# Nanobody mutations against Replication factor A protein 3

The target is Replication factor A protein 3.

Target sequence: MSSSRYVTKQISEVAPTDSRVSIIGNVVKTDENSFVLDDGTGKIEVTSDIQVEMNKLIRIFCSVVDEKLKADIIQDVNELDLNLFKKVKELYNKAGV

Starting nanobody, numbered sequentially rather than by an antibody scheme: QVQLVESGGGLVQAGGTLKLSCAASGSISSFYEMAWYRQAPGKQRELVASINSKGNTNYADSVKGRFTISKDNAENTLYLRMNSLKPEDTAVYYCKAEKGTSLLLRDYWGQGTQVTVSS

Computed backbone of the complex, before any changes:
Amino acid sequence: MSSSRYVTKQISEVAPTDSRVSIIGNVVKTDENSFVLDDGTGKIEVTSDIQVEMNKLIRIFCSVVDEKLKADIIQDVNELDLNLFKKVKELYNKAGV
Amino acid sequence: QVQLVESGGGLVQAGGTLKLSCAASGSISSFYEMAWYRQAPGKQRELVASINSKGNTNYADSVKGRFTISKDNAENTLYLRMNSLKPEDTAVYYCKAEKGTSLLLRDYWGQGTQVTVSS
Repeated sequence: MSSSRYVTKQISEVAPTDSRVSIIGNVVKTDENSFVLDDGTGKIEVTSDIQVEMNKLIRIFCSVVDEKLKADIIQDVNELDLNLFKKVKELYNKAGV
Repeated sequence: QVQLVESGGGLVQAGGTLKLSCAASGSISSFYEMAWYRQAPGKQRELVASINSKGNTNYADSVKGRFTISKDNAENTLYLRMNSLKPEDTAVYYCKAEKGTSLLLRDYWGQGTQVTVSS
């Protein structure tokens, strides 16, 4: 049931073959049932029942369903978390590439 | 792959009217958003107006009441009607489209059309 873990990724690395991902980004657009995140590596639309504040840095935990990203959990984060996220991803990608 | 070609720019006297067009190579009904940006010499590119897939529009404060953005899905064309033009509106005007590709949104830009407003 909860055996699937969210894999932390930069937006540019999110793929349709992912199942559960965690991303951090700034909210650059909002709509009734979605918002757009930008983390400097890409932009991605996220379906959400929860509204988010424009220009805010957030962490989200998402499911990929039918080639769409749906937010399961939304958390506020600070700018240090974004820098740490990028650094961890860079180190992880170098080790696995 | 989306190609955007702007037209309708030119030289006009202050108080005049111009209508810019942006022809898209694909169906614009599927685009997330389309917009007009402009860049004056020595300045950063700025948003002028946007229209999303639902038809909701936004305008920069400097152009509200004077400019109107619209699109024609059948002709795959974005428009900007510019009334009461001022010398401050002089800039290269760029068409922008945002389209979903798989999970990501991608930006496409035209080459721009020059608008010059003389006093």

Every structure here is computed, and each verdict rests on how a predicted interface scores, with no affinity measured.

## Y32H

Problem. The starting nanobody is the first template, meaning the best design so far. Its CDR1 residue Y32 rests against target V36 and E45. How does Y32H compare?

Solution. The variant scores below the template and cannot be placed confidently on the target. A smaller, more polar ring may cover V36 less well.

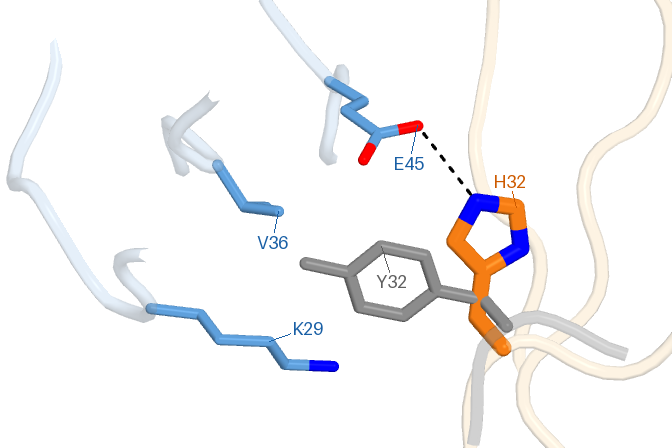
Y32H with target K29, V36 and E45; close-ups show the old side chain in gray, the new one in orange and target residues in blue. These views use one predicted model apiece and draw its polar contacts as dashes; the description keeps to bonds found in a majority of the models.

## S102F

Problem. In CDR3, S102 only grazes target P16 and E67. What does S102F do?

Solution. It is predicted to impair binding greatly, and no reliable pose emerges. A phenyl ring may be too bulky for this edge of the interface.

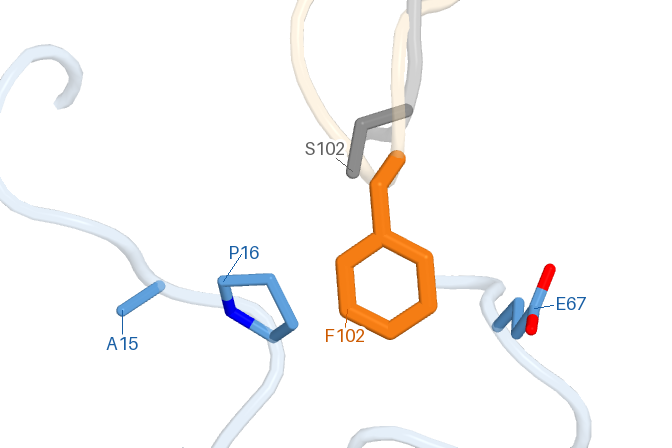
S102F with target A15, P16 and E67.

## K54H

Problem. K54, in CDR2, forms a salt bridge with target D31. What follows from K54H?

Solution. This variant scores below the template. H54 hardly reaches D31, and binder L103 loses target V64. Shorter and mostly uncharged, histidine is probably a poor partner for the aspartate.

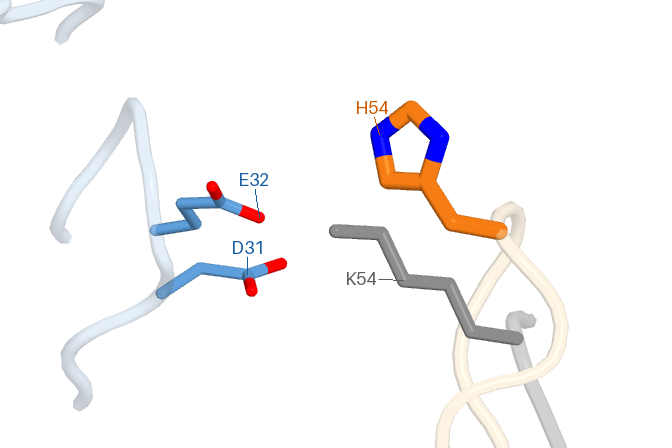
K54H with target D31 and E32.

## Y32I/L104D

Problem. Binder Y32 lies on target V36 and E45, while CDR3's L104 lies on target I11 and I44. How does Y32I/L104D fare?

Solution. The pair is predicted to impair binding. I32 makes no lasting contact, D104 only brushes target K43, and binder K54 loses its salt bridge. CDR3 rearranges: S102 hydrogen-bonds to target E45, and L103 trades target V14 and A15 for I44. Both mutations remove hydrophobic packing, so the blame cannot be divided.

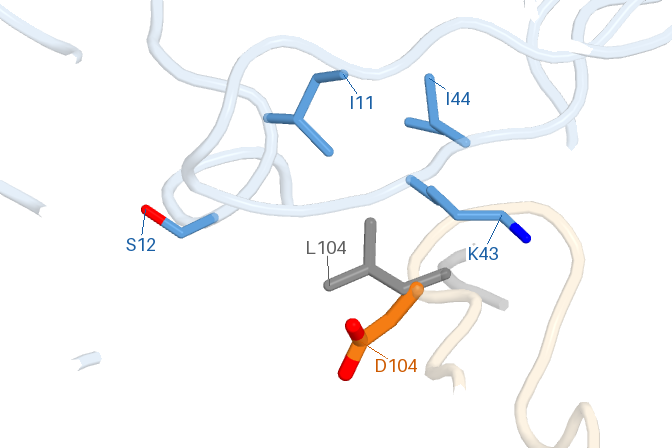
L104D with target I11, S12, K43 and I44.

## D107S

Problem. CDR3's D107 makes a salt bridge with target K43. What is the effect of D107S?

Solution. The variant scores below the template. The nanobody adopts a different pose, with S107 against target T41 and a hydrogen bond between their backbones. The lost charge pair may have helped hold the original orientation.

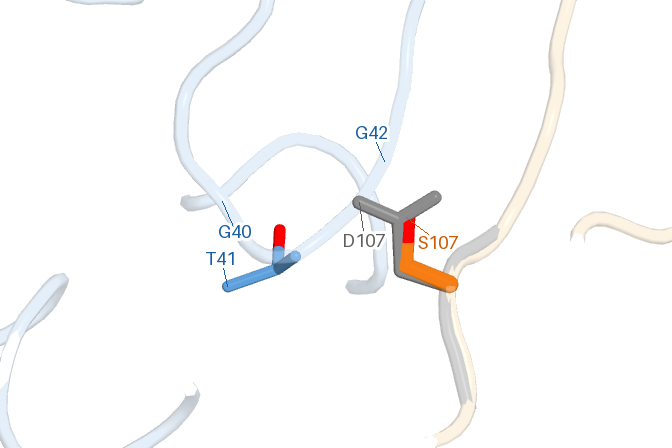
D107S with target G40, T41 and G42, the old binder laid onto the new pose.

## E98Y

Problem. E98, in CDR3, forms salt bridges with target K29 and K43. How does E98Y compare?

Solution. It scores far below the template, with no dependable pose. The likely cause is that neutral tyrosine cannot balance the lysines' charge.

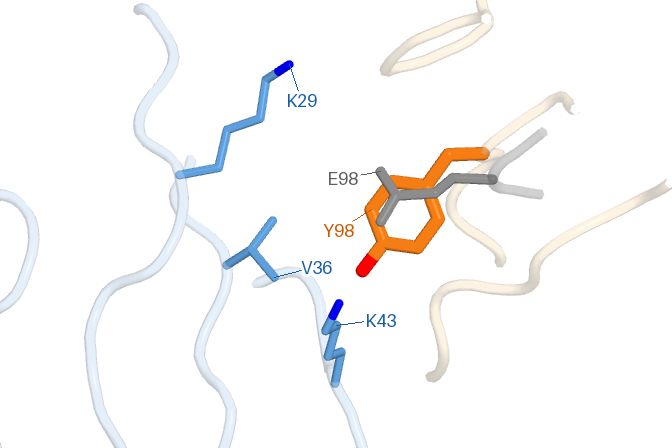
E98Y with target K29, V36 and K43.

## L104Y

Problem. Binder L104 sits against target I11 and I44. What happens with L104Y?

Solution. The mutation is predicted to impair binding, and the pose becomes uncertain. A long, flat ring with a polar tip may fit these isoleucines less well than leucine.

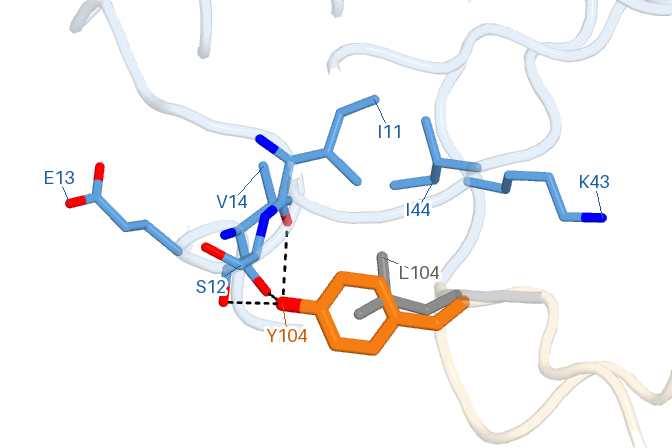
L104Y with target I11, S12, K43 and I44.

## L103Y

Problem. CDR3's L103 nestles among target V14, A15, P16, V64, E67 and K68. How does L103Y fare?

Solution. The variant falls far below the template and yields no trustworthy pose. With so many close neighbours, the site may be too tight for tyrosine.

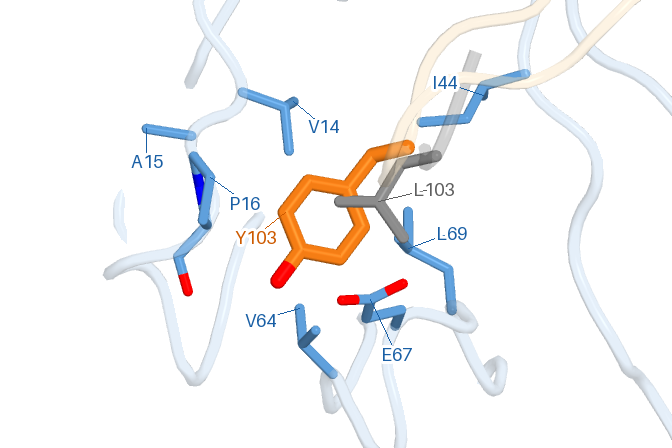
L103Y with target V14, A15, P16, V64 and E67.

## L105I

Problem. L105, in CDR3, leans on target V36 and K43, and its backbone hydrogen-bonds to that of K43. What does L105I do?

Solution. It scores about level with the template, which keeps its leucine. I105 preserves the packing and the hydrogen bond, suggesting that an equally large aliphatic side chain serves as well.

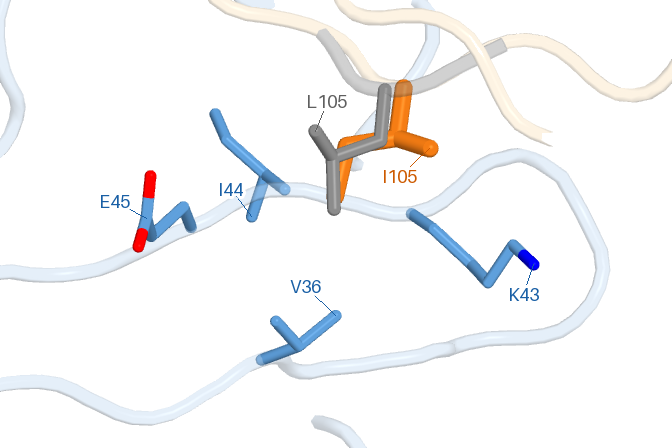
L105I with target V36, K43, I44 and E45.

## F31D

Problem. F31, in CDR1, has no consistent contact with the target. What follows from F31D?

Solution. The mutation is predicted to impair binding severely, leaving no credible pose. Contacts do not explain this; perhaps the ring supports the loop that presents binder Y32 and E33.

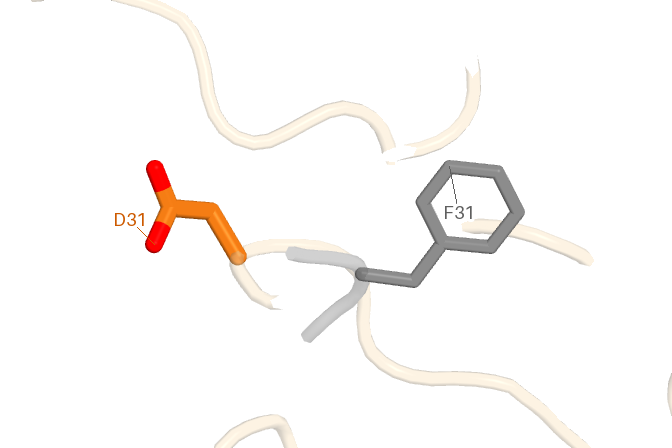
F31D, with no target residue near enough to draw.

## G100E

Problem. CDR3's G100 makes no lasting contact with the target. How does G100E compare?

Solution. It scores above the template and replaces it. E100 also stays clear of the target, but binder S102 now rests on target P16, while binder L103 loses target V14 and V64. The gain may be indirect, since replacing glycine restricts the shapes a loop can take.

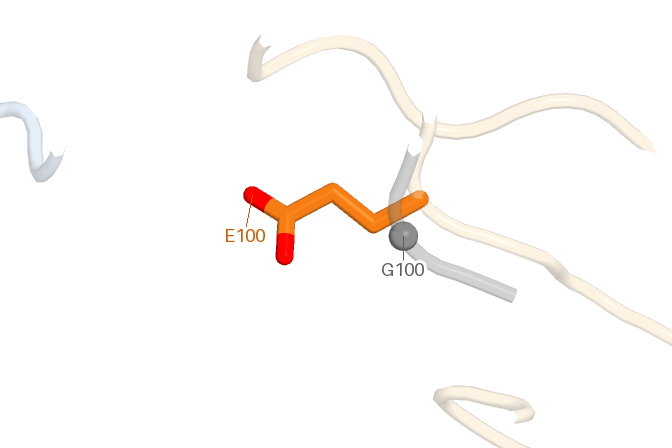
G100E, with no target residue near enough to draw.

## E33I/L105F

Problem. The template now carries G100E. Its E33, in CDR1, pairs with target K29, and its L105 touches target V36 and K43, with a backbone hydrogen bond to the latter. What does E33I/L105F do?

Solution. The variant scores far below the template and has no convincing pose. The lost salt bridge, crowding by the new ring, or both could be responsible.

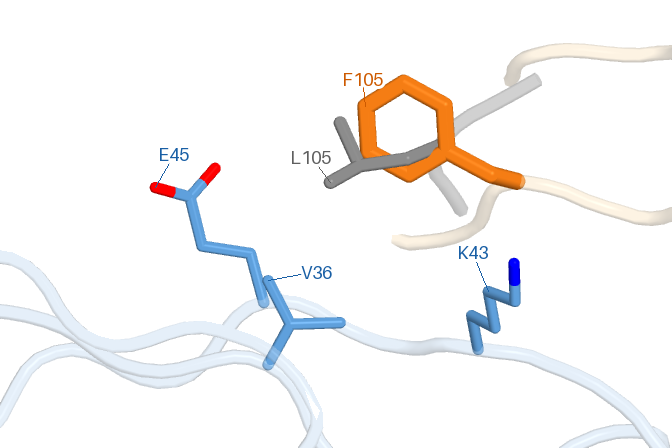
L105F with target V36, K43 and E45.

## L104V

Problem. In this template, L104 contacts target I11, S12 and I44. What is the effect of L104V?

Solution. It is predicted to impair binding sharply. V104 retains only I11, although binder L103 picks up target L69. Valine seems too short to span the patch.

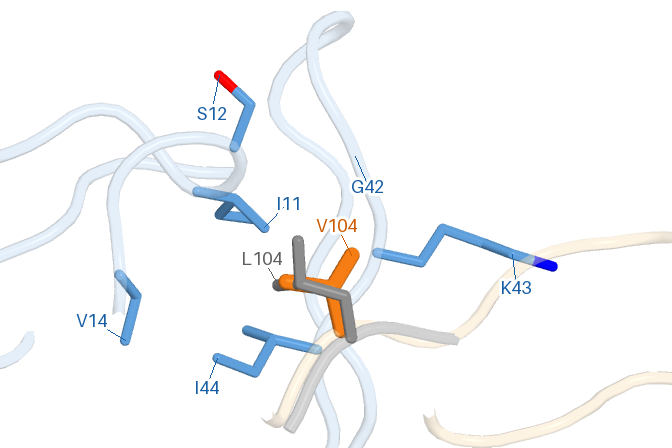
L104V with target I11, S12 and I44.

## Y32F

Problem. Binder Y32 still lies against target V36 and E45. How does Y32F fare?

Solution. The mutation is predicted to improve binding and joins G100E in the template. F32 touches the same residues, so the contacts alone do not explain the gain. Plausibly the ring does the packing, and the hydroxyl was costly to shield from water.

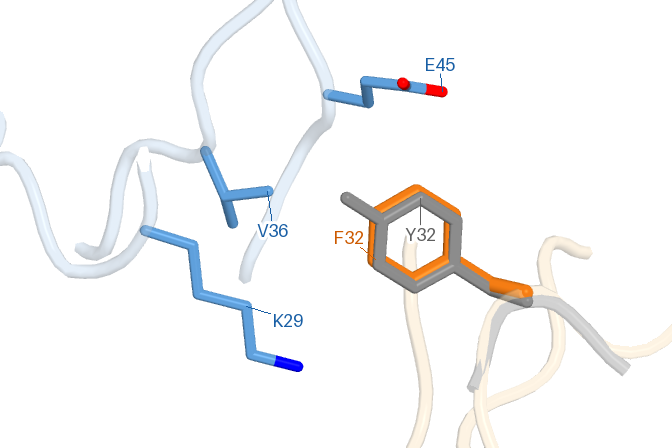
Y32F with target K29, V36 and E45.

## S53R/T101I

Problem. Neither S53 in CDR2 nor T101 in CDR3 touches the target consistently. What follows from S53R/T101I?

Solution. The variant scores above the template, and both mutations are carried forward. R53 forms a salt bridge with target E45, while I101 makes no stable contact. The new charge pair is a plausible explanation, but neither mutation is tested alone.

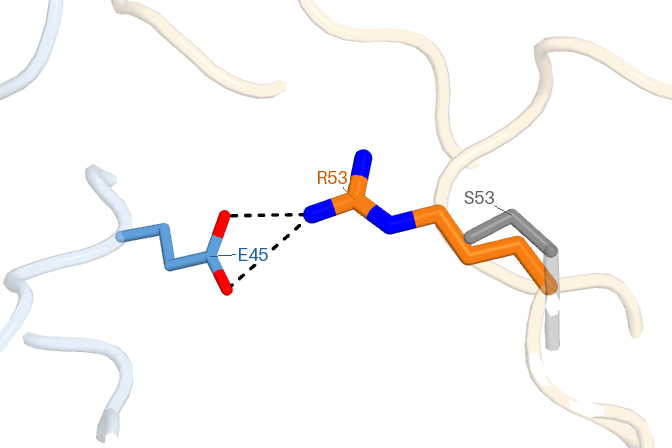
S53R with target E45.

## E98Y

Problem. The template now holds Y32F/S53R/G100E/T101I, and its E98 still bridges target K29 and K43. How does E98Y fare in this setting?

Solution. It scores far below the template. Y98 lies against K43, but the salt bridges are gone. Binder K96 is no longer near the like charge of K43, yet any relief appears too small to offset losing the acid.

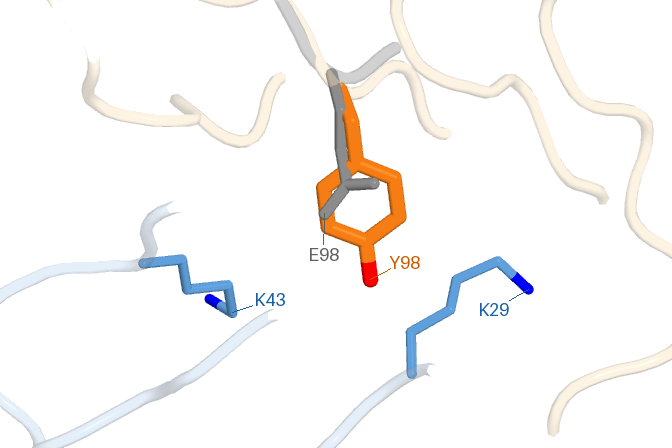
E98Y with target K29 and K43.

## F32S

Problem. Binder F32 covers target V36 and E45. What does F32S do?

Solution. The mutation is predicted to impair binding. S32 loses steady contact, and the salt bridges from binder R53 to target E45 and binder K54 to target D31 disappear, though binder L105 gains target I44. The ring may help position CDR2 as well as supply packing.

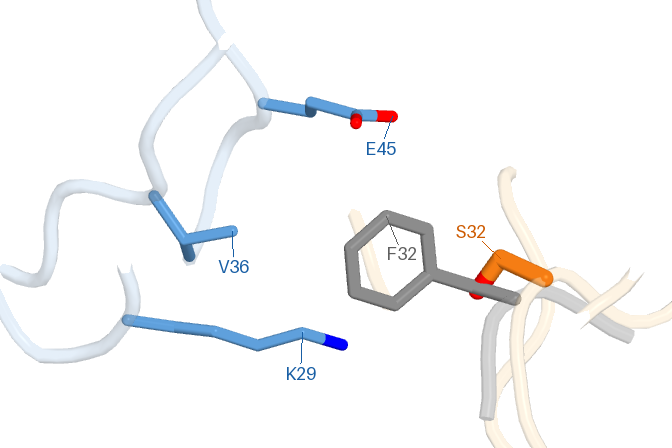
F32S with target K29, V36 and E45.

## L105V

Problem. Binder L105 meets target V36 and K43 and shares a backbone hydrogen bond with K43. How does L105V compare?

Solution. This variant lands far below the template. V105 keeps the hydrogen bond and the packing against K43 but exchanges V36 for target I44. Binder F32 gains target K29, and binder L103 gains I44. Since isoleucine is tolerated, the trouble is probably valine's short reach rather than its branching.

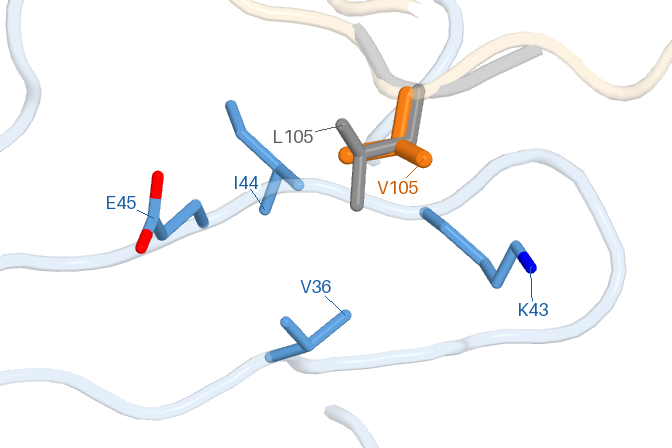
L105V with target V36, K43 and I44.

## L103Y

Problem. Binder L103 now rests on target A15, P16, E67 and K68. What is the effect of L103Y on this template?

Solution. It is predicted to impair binding greatly. Y103 gains target I44 and L69 and loses K68, while binder S102 leaves target P16 and binder L104 leaves I44. The larger ring appears to displace its neighbours in the loop.

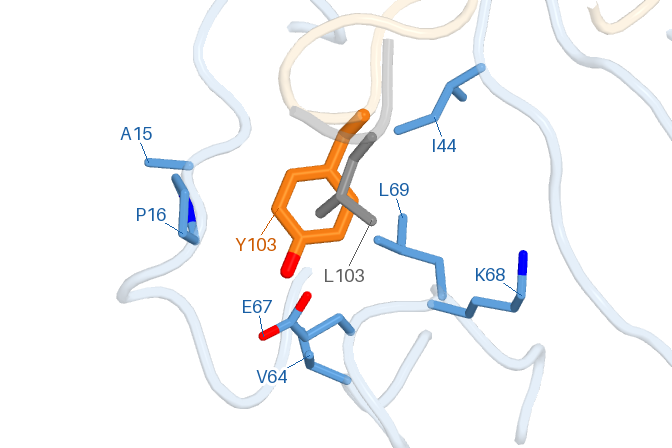
L103Y with target A15, P16, I44, E67 and L69.

## What the predictions favor

The best design is Y32F/S53R/G100E/T101I. It scores far above the starting nanobody, and its predicted interface is moderately confident.

Final sequence: QVQLVESGGGLVQAGGTLKLSCAASGSISSFFEMAWYRQAPGKQRELVASINRKGNTNYADSVKGRFTISKDNAENTLYLRMNSLKPEDTAVYYCKAEKEISLLLRDYWGQGTQVTVSS

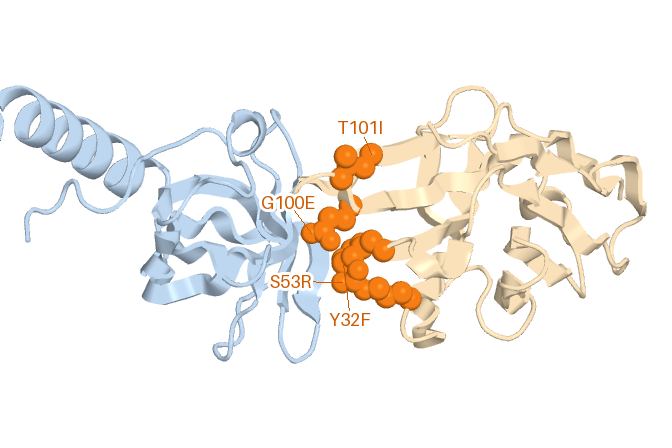
The final complex, with the target in pale blue, the binder in pale orange and side chains that differ from the start as orange spheres.

The predictions favor closely fitted aliphatic side chains in CDR3: L103 on target A15, P16, E67 and K68; L104 on target I11, S12 and I44; and leucine or isoleucine at 105, on target V36 and backbone-bonded to target K43. In CDR1, phenylalanine at 32 is the best residue tried against target V36 and E45.

Around this packing, they favor complementary charges. Binder E98 and D107 meet target K43, E98 also meets target K29, and binder K54 meets target D31. Binder E33 pairs with target K29 and binder R53 with target E45, though neither is tested alone. Glutamate scores above glycine at binder position 100, even though it ends up near the like charge of target E45.

The changes to avoid in the binder, by these predictions, are tyrosine at 103 or 104, valine at 104 or 105, phenylalanine at 102, histidine or serine at 32, aspartate in place of F31, and loss of the charge at 54, 98 or 107.